# Substitutions in a minibinder against chorismate mutase

The target is a bacterial chorismate mutase.

Target sequence: MTTKKPAECTGMGDIRSEIDRIDQRIIALLGERAGYVHAAAAFKASEDGVRAPERFRTMLEARRDWAEQAGLDGDMVEKLYRDLVEYFIQKELGQFRENSSLRERS

Starting binder sequence: SIDVEGLSEEELEELEKELEKEAYKLKAELEEMLEEFKEEGMVFPSAILYLEEFEEIVKEMKAMKNIKDRLKYMMDFVELLERIKNILLFL

Folding the sequences together gives this model.
Amino acid sequence: MTTKKPAECTGMGDIRSEIDRIDQRIIALLGERAGYVHAAAAFKASEDGVRAPERFRTMLEARRDWAEQAGLDGDMVEKLYRDLVEYFIQKELGQFRENSSLRERS
Amino acid sequence: SIDVEGLSEEELEELEKELEKEAYKLKAELEEMLEEFKEEGMVFPSAILYLEEFEEIVKEMKAMKNIKDRLKYMMDFVELLERIKNILLFL
């Protein structure tokens, strides 16, 4: 839902307000996305003949395409998604270490 | 998620063999994926470091005396490897 287009903004107050609204939506969507990443790990991901590196490349290519359709640099958006992947890997490793440490203490 | 408390000794031994086999299969898949990404200039340091510790983790796991505790640890370990693979596949 948008309230003022860029050309309709009459000062920096309008600009900040629209960017704040958009950023809140982006962050909320990233949080929702994180929920699906967590849930996806519970499924077996074996697929018919498609190798894991090939599937990942296909997924990144889709994000690059979407970025270009939105008028963004594909390299920048690909880097953003690579950083997200590293964040989630770190989060999973941290949680495993926490769980295994608790088992060892008991 | 399997309830190990209800399994016979034979079922526990079978499960342990299958979990270890699955862990090594996932290790090999992840190493291949990470090498392919490295060739394209993409590096995921946390996954690389974790796989370098793989054999130490397996040794610690096998040193656990209680087979049910060992199996629960092994299931968490296999699940971790699957979660990392899924992150690389989907996200």
């Amino acid at each position: 839902m948008t309230t003022k287009k860029p050309a309709e903004c009459t000062g920096m107050g309008d600009i900040r307000s629209e960017i704040d609204r958009i950023d809140q939506r982006i962050i909320a969507l990233l949080g929702e996305r994180a929920g699906y990443v967590h849930a996806a790990a519970a499924f077996k991901a074996s697929e018919d003949g498609v190798r894991a590196p090939e599937r990942f490349r296909t997924m990144l290519e889709a994000r690059r395409d979407w970025a270009e359709q939105a008028g963004l640099d594909g390299d920048m958006v690909e880097k953003l998604y690579r950083d997200l992947v590293e964040y989630f890997i770190q989060k999973e490793l941290g949680q495993f270490r926490e769980n295994s440490s608790l088992r060892e203490r008991s | 998620s399997i309830d190990v408390e209800g399994l016979s000794e034979e079922e526990l031994e079978e499960l342990e063999k299958e979990l270890e086999k699955e862990a090594y299969k996932l290790k090999a898949e992840l190493e291949e994926m990470l090498e392919e990404f490295k060739e394209e200039g993409m590096v995921f340091p946390s996954a690389i470091l974790y796989l370098e510790e793989f054999e130490e983790i397996v040794k610690e796991m096998k040193a656990m005396k209680n087979i049910k505790d060992r199996l629960k640890y092994m299931m968490d370990f296999v699940e971790l490897l699957e979660r990392i693979k899924n992150i690389l596949l989907f996200l």

All structures and binding changes described here are computed predictions, not experimental observations.

## F37Q and S46R

How does the starting binder, the first incumbent, respond to F37Q in helix 1 and S46R in helix 2?

Prediction: The pair is tolerated without gain, so the incumbent stays. Q37 still meets target F56 and adds L60. R46 keeps the backbone hydrogen bond to target E86 but replaces serine's side-chain bonds to E86 and Q90 with packing, which may compensate.

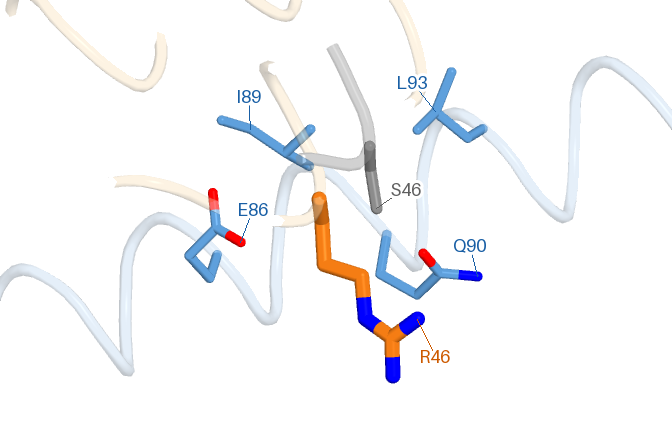
S46R near target E86, I89, Q90 and L93, with the old side chain gray, the new one orange and target residues blue. Only one of the repeated predictions is pictured each time, with dashes for its possible hydrogen bonds; the text goes by what most predictions agree on, which may be fewer bonds.

## L80I and I87S

What follows from L80I and I87S, both in helix 3?

Prediction: The design ranks lower and is dropped. In the incumbent, L80 lies against target E92, L93 and F96, and I87 against target V37, V85, F88 and I89. A small polar serine plausibly suits that greasy patch poorly, but the new complex cannot be modelled reliably, and neither substitution is tested alone.

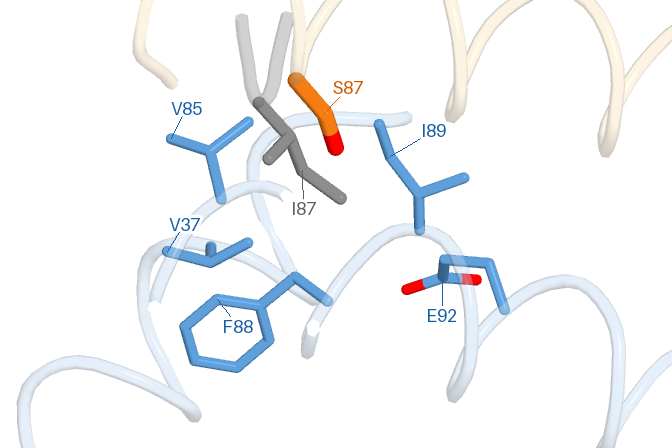
I87S with target V37, V85, F88, I89 and E92.

## F37M and F44Q

What happens when two phenylalanines are replaced, through F37M in helix 1 and F44Q in the following loop?

Prediction: The ranking hardly moves, and the incumbent remains. M37 preserves contact with target F56. Q44 loses the ring's contacts with target F56 and I89, but keeps V85 and hydrogen-bonds to the backbone of R82 and E86. These polar bonds may offset the lost packing.

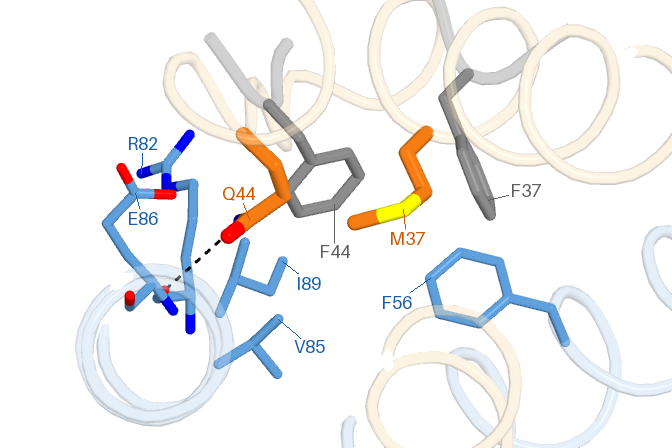
F44Q and F37M beside target F56, R82, V85, E86 and I89.

## M33Y and A47Y

How do two tyrosines fare, M33Y in helix 1 and A47Y in helix 2?

Prediction: They are tolerated, with no advantage, and are not kept. Y33 adds target P53 to methionine's contact with A52, while Y47 meets target I89 just as alanine does. The larger rings seem to find little useful new surface.

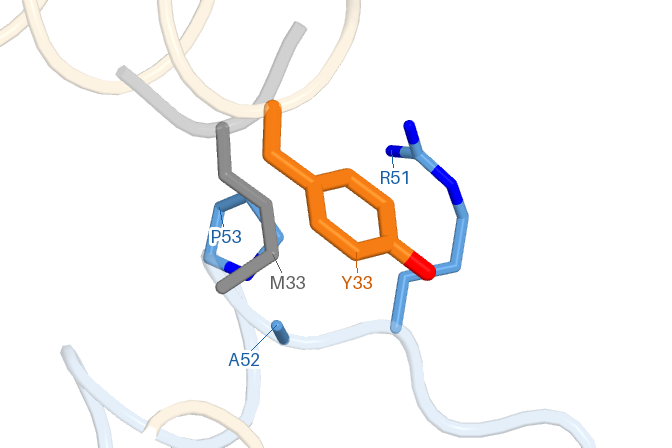
M33Y next to target R51, A52 and P53.

## I84L and L91F

What is the effect of I84L in helix 3 with L91F at the binder's C-terminus?

Prediction: This design is predicted to bind better and becomes the incumbent. Where L91 reaches only target V37, F91 nestles among R33, V37, F56, M59, V85 and F88. An aromatic ring plausibly fills this largely hydrophobic pocket more fully. Binder residue 84 also switches from target L93 to I89, so the credit cannot be divided.

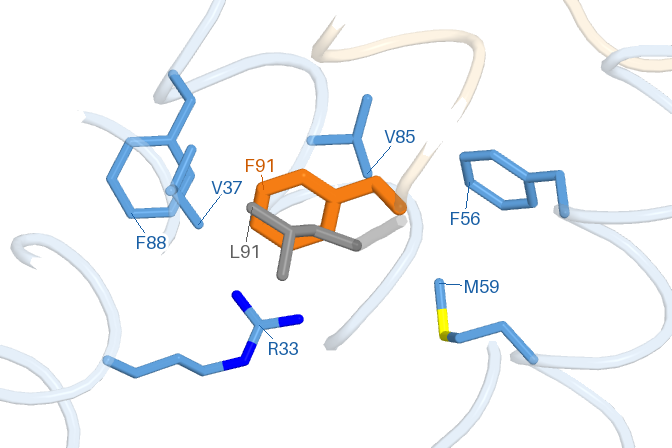
L91F among target R33, V37, F56, M59, V85 and F88.

## M42I and I57T

Where does a design rank with M42I in the loop after helix 1 and I57T in helix 2?

Prediction: It ranks higher, and both substitutions carry forward. I42 retains target F56 and gives up R82, while neither side chain at binder position 57 has a steady target contact here. Binder E39 gains a salt bridge to target R51, but binder N86 loses hydrogen bonds. The contacts do not clearly explain the gain.

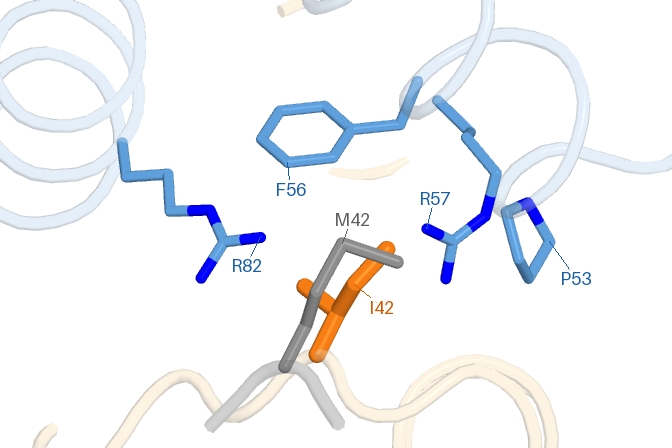
M42I with target P53, F56, R57 and R82.

## K72E and L84I

What comes of a charge reversal, K72E, and a reversion, L84I, in helix 3?

Prediction: The design ranks about level, leaving the incumbent in place. K72 only grazes target R103, whereas E72 forms a salt bridge with it. I84 moves from target I89 back to L93. Binder E39 loses its bridge to target R51, possibly cancelling any benefit.

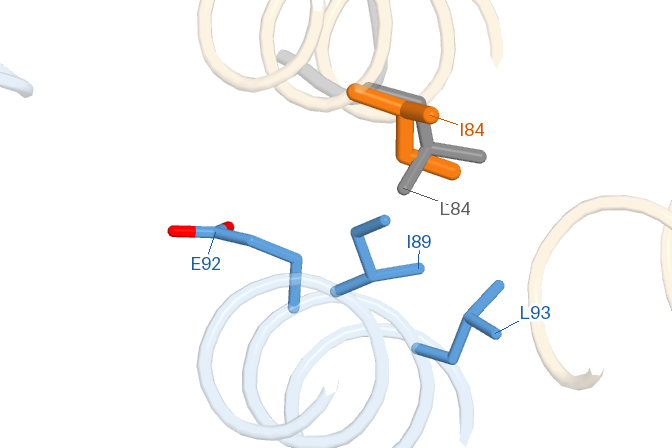
L84I beside target I89, E92 and L93.

## F44V, D76E and F91V

How does the binder take F44V in the loop, D76E in helix 3 and F91V at the terminus?

Prediction: It is predicted to bind far worse, and the design is discarded. V44 keeps target V85 but loses F56 and I89. V91 loses target R55, F56 and M59, touching Y81 and V85 as the binder shifts position. E76 preserves aspartate's contacts with target F96 and R103, so the two missing rings are the likelier cause.

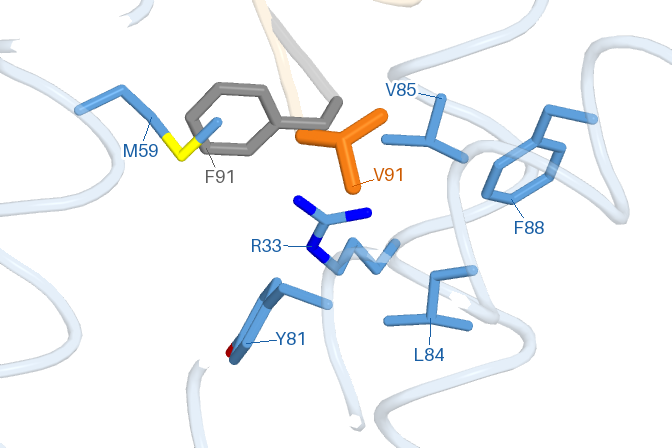
F91V, with the old binder laid onto the new pose, near target R33, M59, Y81, V85 and F88.

## Y50F, F77L and L89K

What results from Y50F in helix 2 together with F77L and L89K in helix 3?

Prediction: The combination is predicted to be advantageous and gives a new incumbent. F50, lacking the hydroxyl, touches target F96 as well as L93, and L77 maintains contact with that same F96. K89 keeps a backbone hydrogen bond to target R55 and adds A45. Better coverage of the nonpolar patch may help, though no substitution is isolated.

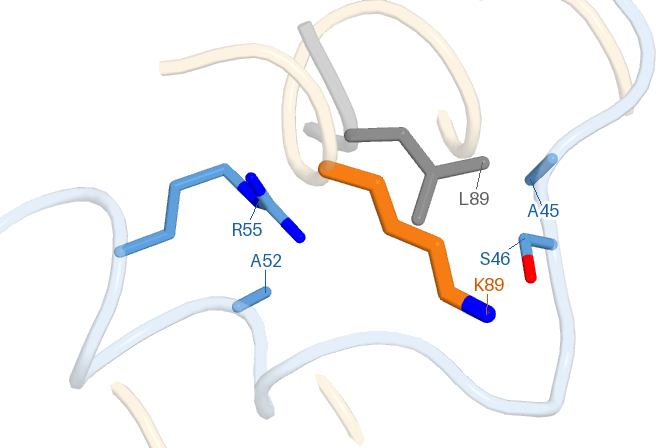
L89K near target A45, S46, A52 and R55.

## E40D and N86Y

How do E40D in helix 1 and N86Y in helix 3 affect the ranking?

Prediction: The design ranks lower and is set aside. The shorter D40 holds the salt bridge to target R57 but loses P53. Binder N86 hydrogen-bonds to the target backbone at A41, F43 and A45, whereas tyrosine bonds at K44 and rests against A41 and K44. A compact amide probably fits this stretch better, although either substitution could contribute.

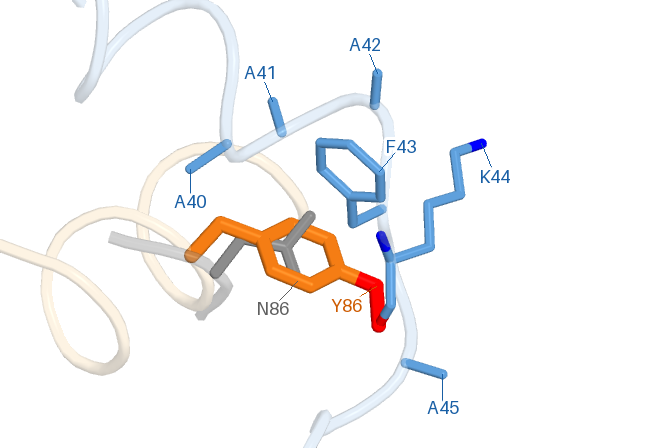
N86Y along target residues A40 to A45.

## F90A

What does F90A, at the end of helix 3, do on its own?

Prediction: The binder is predicted to bind better, and A90 joins the incumbent. F90 leans on target A40, while alanine only skims A40 and R55, and binder K89 loses its backbone bond to target R55. The gain belongs to this substitution, yet the contacts do not account for it.

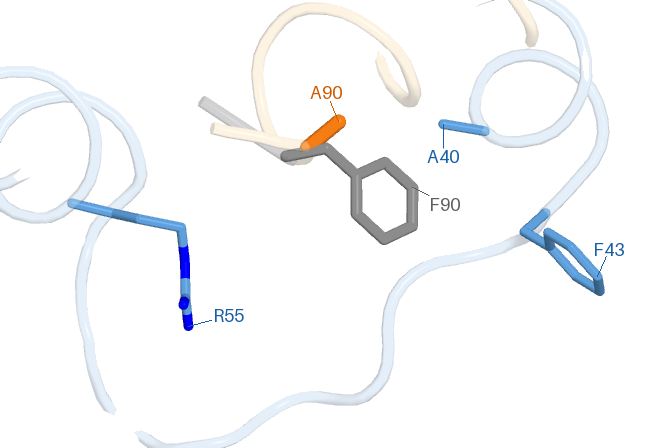
F90A beside target A40, F43 and R55.

## E36R and A90M

What happens with E36R in helix 1 and A90M in helix 3?

Prediction: The pair is tolerated but does not displace the incumbent. Binder residue 36 stays at the fringe near target P53 with either charge. M90 reaches target V37 and A40, while binder F91 loses its own contact with V37, so packing may simply be redistributed.

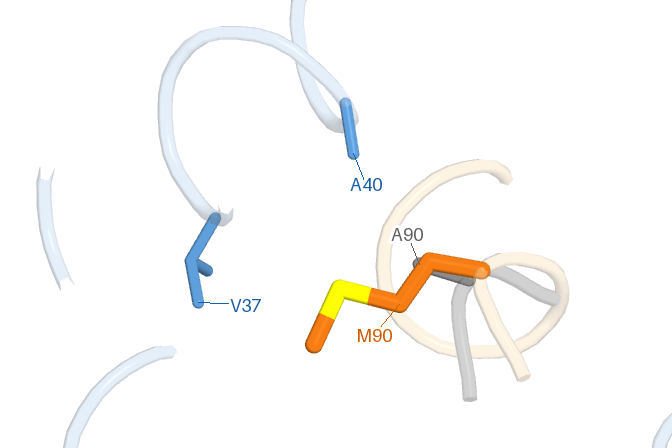
A90M with target V37 and A40.

## D76Y, L84F and N86F

How does helix 3 fare with three aromatic substitutions, D76Y, L84F and N86F?

Prediction: They are predicted to be severely damaging and are rejected. Y76 extends from target F96 to N99 and S100, and F84 keeps target I89 but loses E92. F86 touches target A41, K44 and A45 but cannot reproduce asparagine's hydrogen bonds to the backbone of A41 and F43. That loss, perhaps with crowding, may outweigh the added contacts.

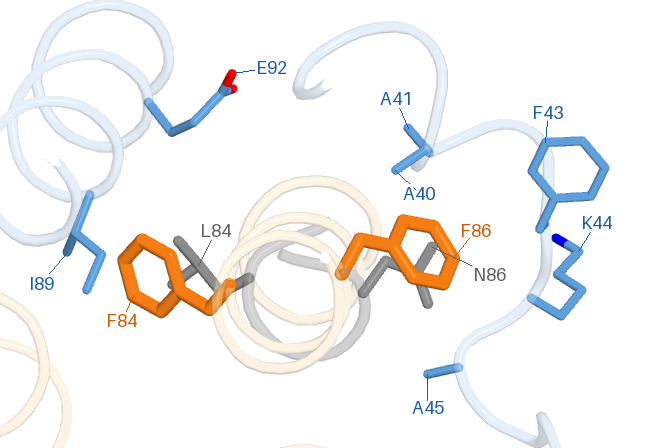
N86F and L84F near target A41, F43, K44, A45, I89 and E92.

## L77F and F91L

What if two starting residues return, through L77F in helix 3 and F91L at the terminus?

Prediction: The design ranks far lower, so neither returns for good. Binder residue 77 meets target F96 either way. L91 retains target F56 and V85 but loses V37 and M59, suggesting an underfilled pocket. Binder F50 and T57 also part from target F96, which may add to the cost.

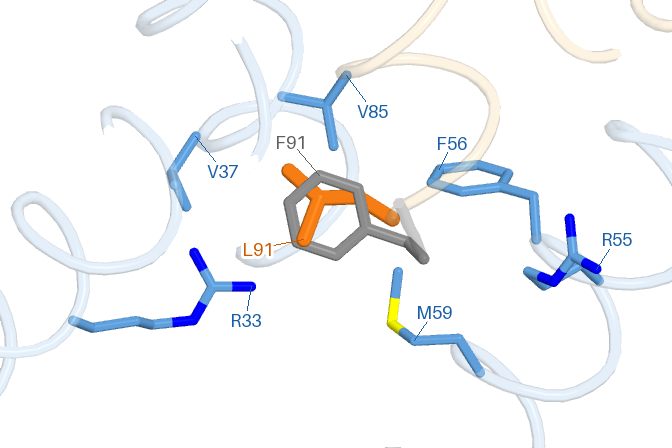
F91L among target R33, V37, R55, F56, M59 and V85.

## E53T, L80M and F91N

What is the outcome of E53T in helix 2, L80M in helix 3 and terminal F91N?

Prediction: Binding is predicted to be much worse, and the incumbent stands. T53 gives up only a faint contact with target R97, and M80 loses target E92. N91 hydrogen-bonds to target R33 but loses V37 and M59. A polar bond appears to be a poor exchange for a ring in this pocket, though the other substitutions may share the blame.

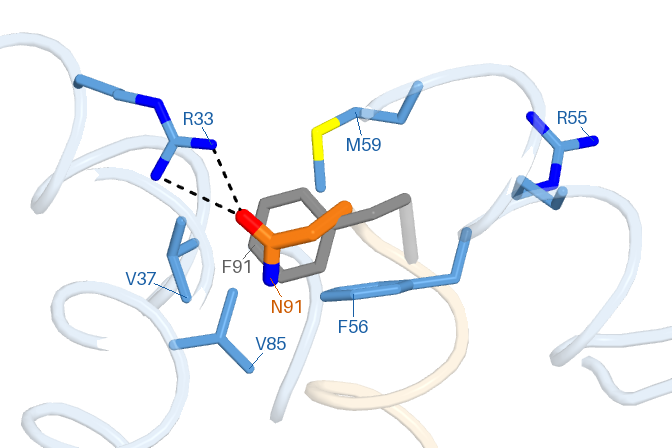
F91N with target R33, V37, R55, F56, M59 and V85.

## I42K, P45N and D76L

Where do I42K in the loop, P45N at the start of helix 2 and D76L in helix 3 leave the design?

Prediction: It ranks far lower and is not kept. K42 keeps target F56 and adds L60 and R82, N45 remains marginal to target E86, and L76 adds target N99 to F96. These contacts offer no clear explanation. A positive charge near target R82, or the loss of proline's rigidity, could be responsible.

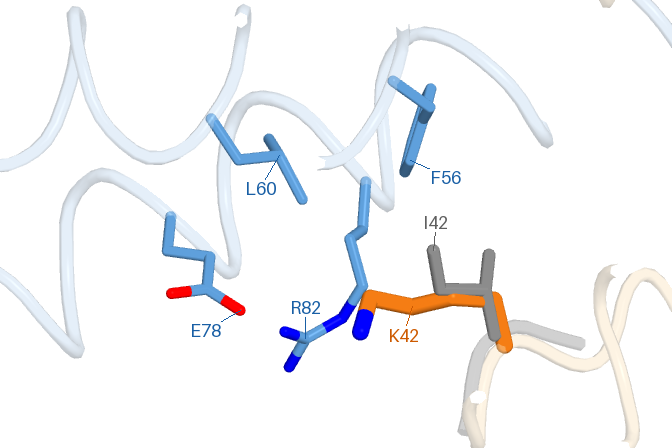
I42K near target F56, L60, E78 and R82.

## F37M, P45Q and N86I

How does the binder respond to F37M, P45Q and N86I, in helices 1, 2 and 3 respectively?

Prediction: The set is predicted to be highly damaging and is dropped. M37 loses target A52, and Q45, like proline, scarcely reaches target E86. I86 touches target A40 and A45 but forfeits asparagine's hydrogen bonds. Since F37M is tolerated in an earlier design, suspicion falls on the lost amide or the lost proline.

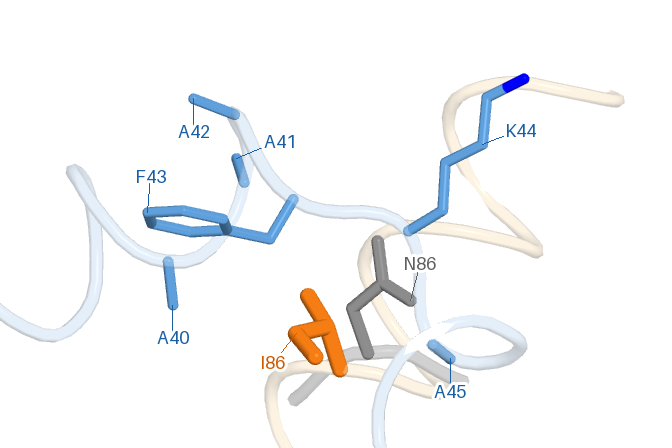
N86I along target residues A40 to A45.

## D69T and F91I

What follows from D69T in helix 3 and F91I at the terminus?

Prediction: The design is predicted to bind worse, and the incumbent holds. T69 sheds only glancing contacts with target R103 and S106. I91 keeps target V37, F56 and V85 but loses M59. Isoleucine is suitably hydrophobic, yet seems to lack the ring's reach.

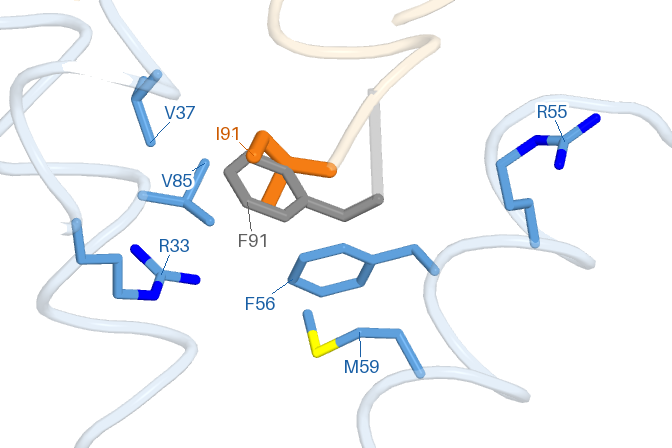
F91I among target R33, V37, R55, F56, M59 and V85.

## K72E

What does K72E in helix 3 do alone?

Prediction: It is tolerated, ranking about the same, and is not adopted. Glutamate turns a like-charge encounter with target R103 into a salt bridge. The pairing may be worth little because water screens charges at the edge of an interface, which also fits the earlier neutral design containing K72E.

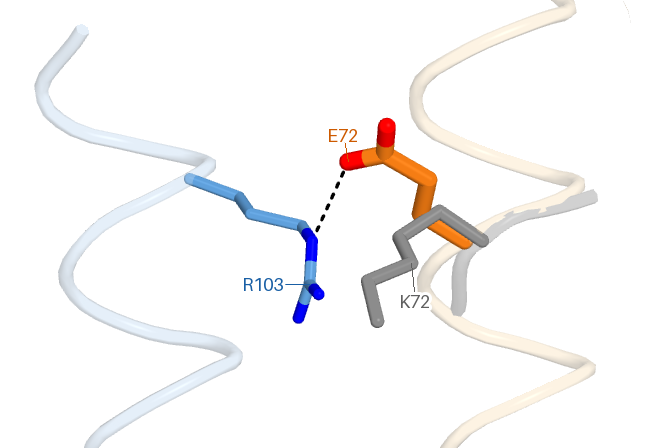
K72E beside target R103.

## The design with M42I, Y50F, I57T, F77L, I84L, L89K, F90A and L91F

The best design is the incumbent established by F90A, which is predicted to bind far better than the start and has a confidently modelled interface.

Final sequence: SIDVEGLSEEELEELEKELEKEAYKLKAELEEMLEEFKEEGIVFPSAILFLEEFEETVKEMKAMKNIKDRLKYMMDLVELLERLKNILKAF

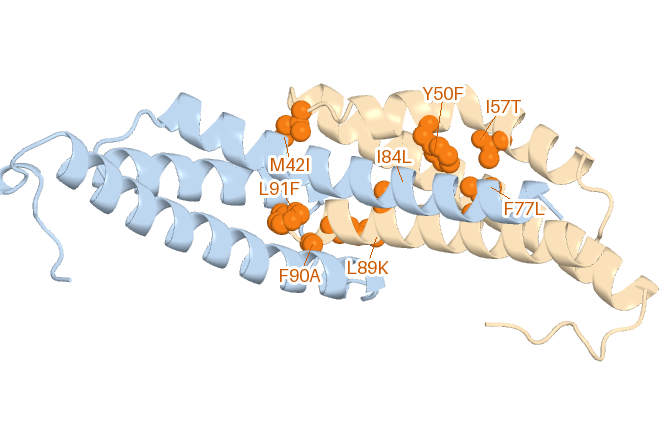
The whole final complex, with the target pale blue, the binder pale orange and side chains that differ from the start as orange spheres.

## What this target wants from a binder

The predictions favor hydrophobic coverage of two target regions. In the first, binder F91 sits among target V37, F56, M59 and V85, while binder F37, I42 and F44 also gather around target F56. In the second, binder F50, Y73, L77 and L80 surround target F96, with F50 and L80 also covering target L93. Between them, binder L84 meets target I89.

Among polar residues, the predictions favor asparagine at binder position 86, where it bonds to the target backbone. Binder S46 hydrogen-bonds to target E86, and binder E40 and R83 pair with target R57 and E92 respectively. An additional salt bridge from position 72 brings no evident gain. At position 90, alanine is favored over phenylalanine, and methionine is tolerated.

The substitutions to avoid are smaller side chains at 91, aromatic or aliphatic replacements for N86, and possibly changes to P45 or L80 or a serine at 87. Every design containing one ranks lower, although always in company with other substitutions.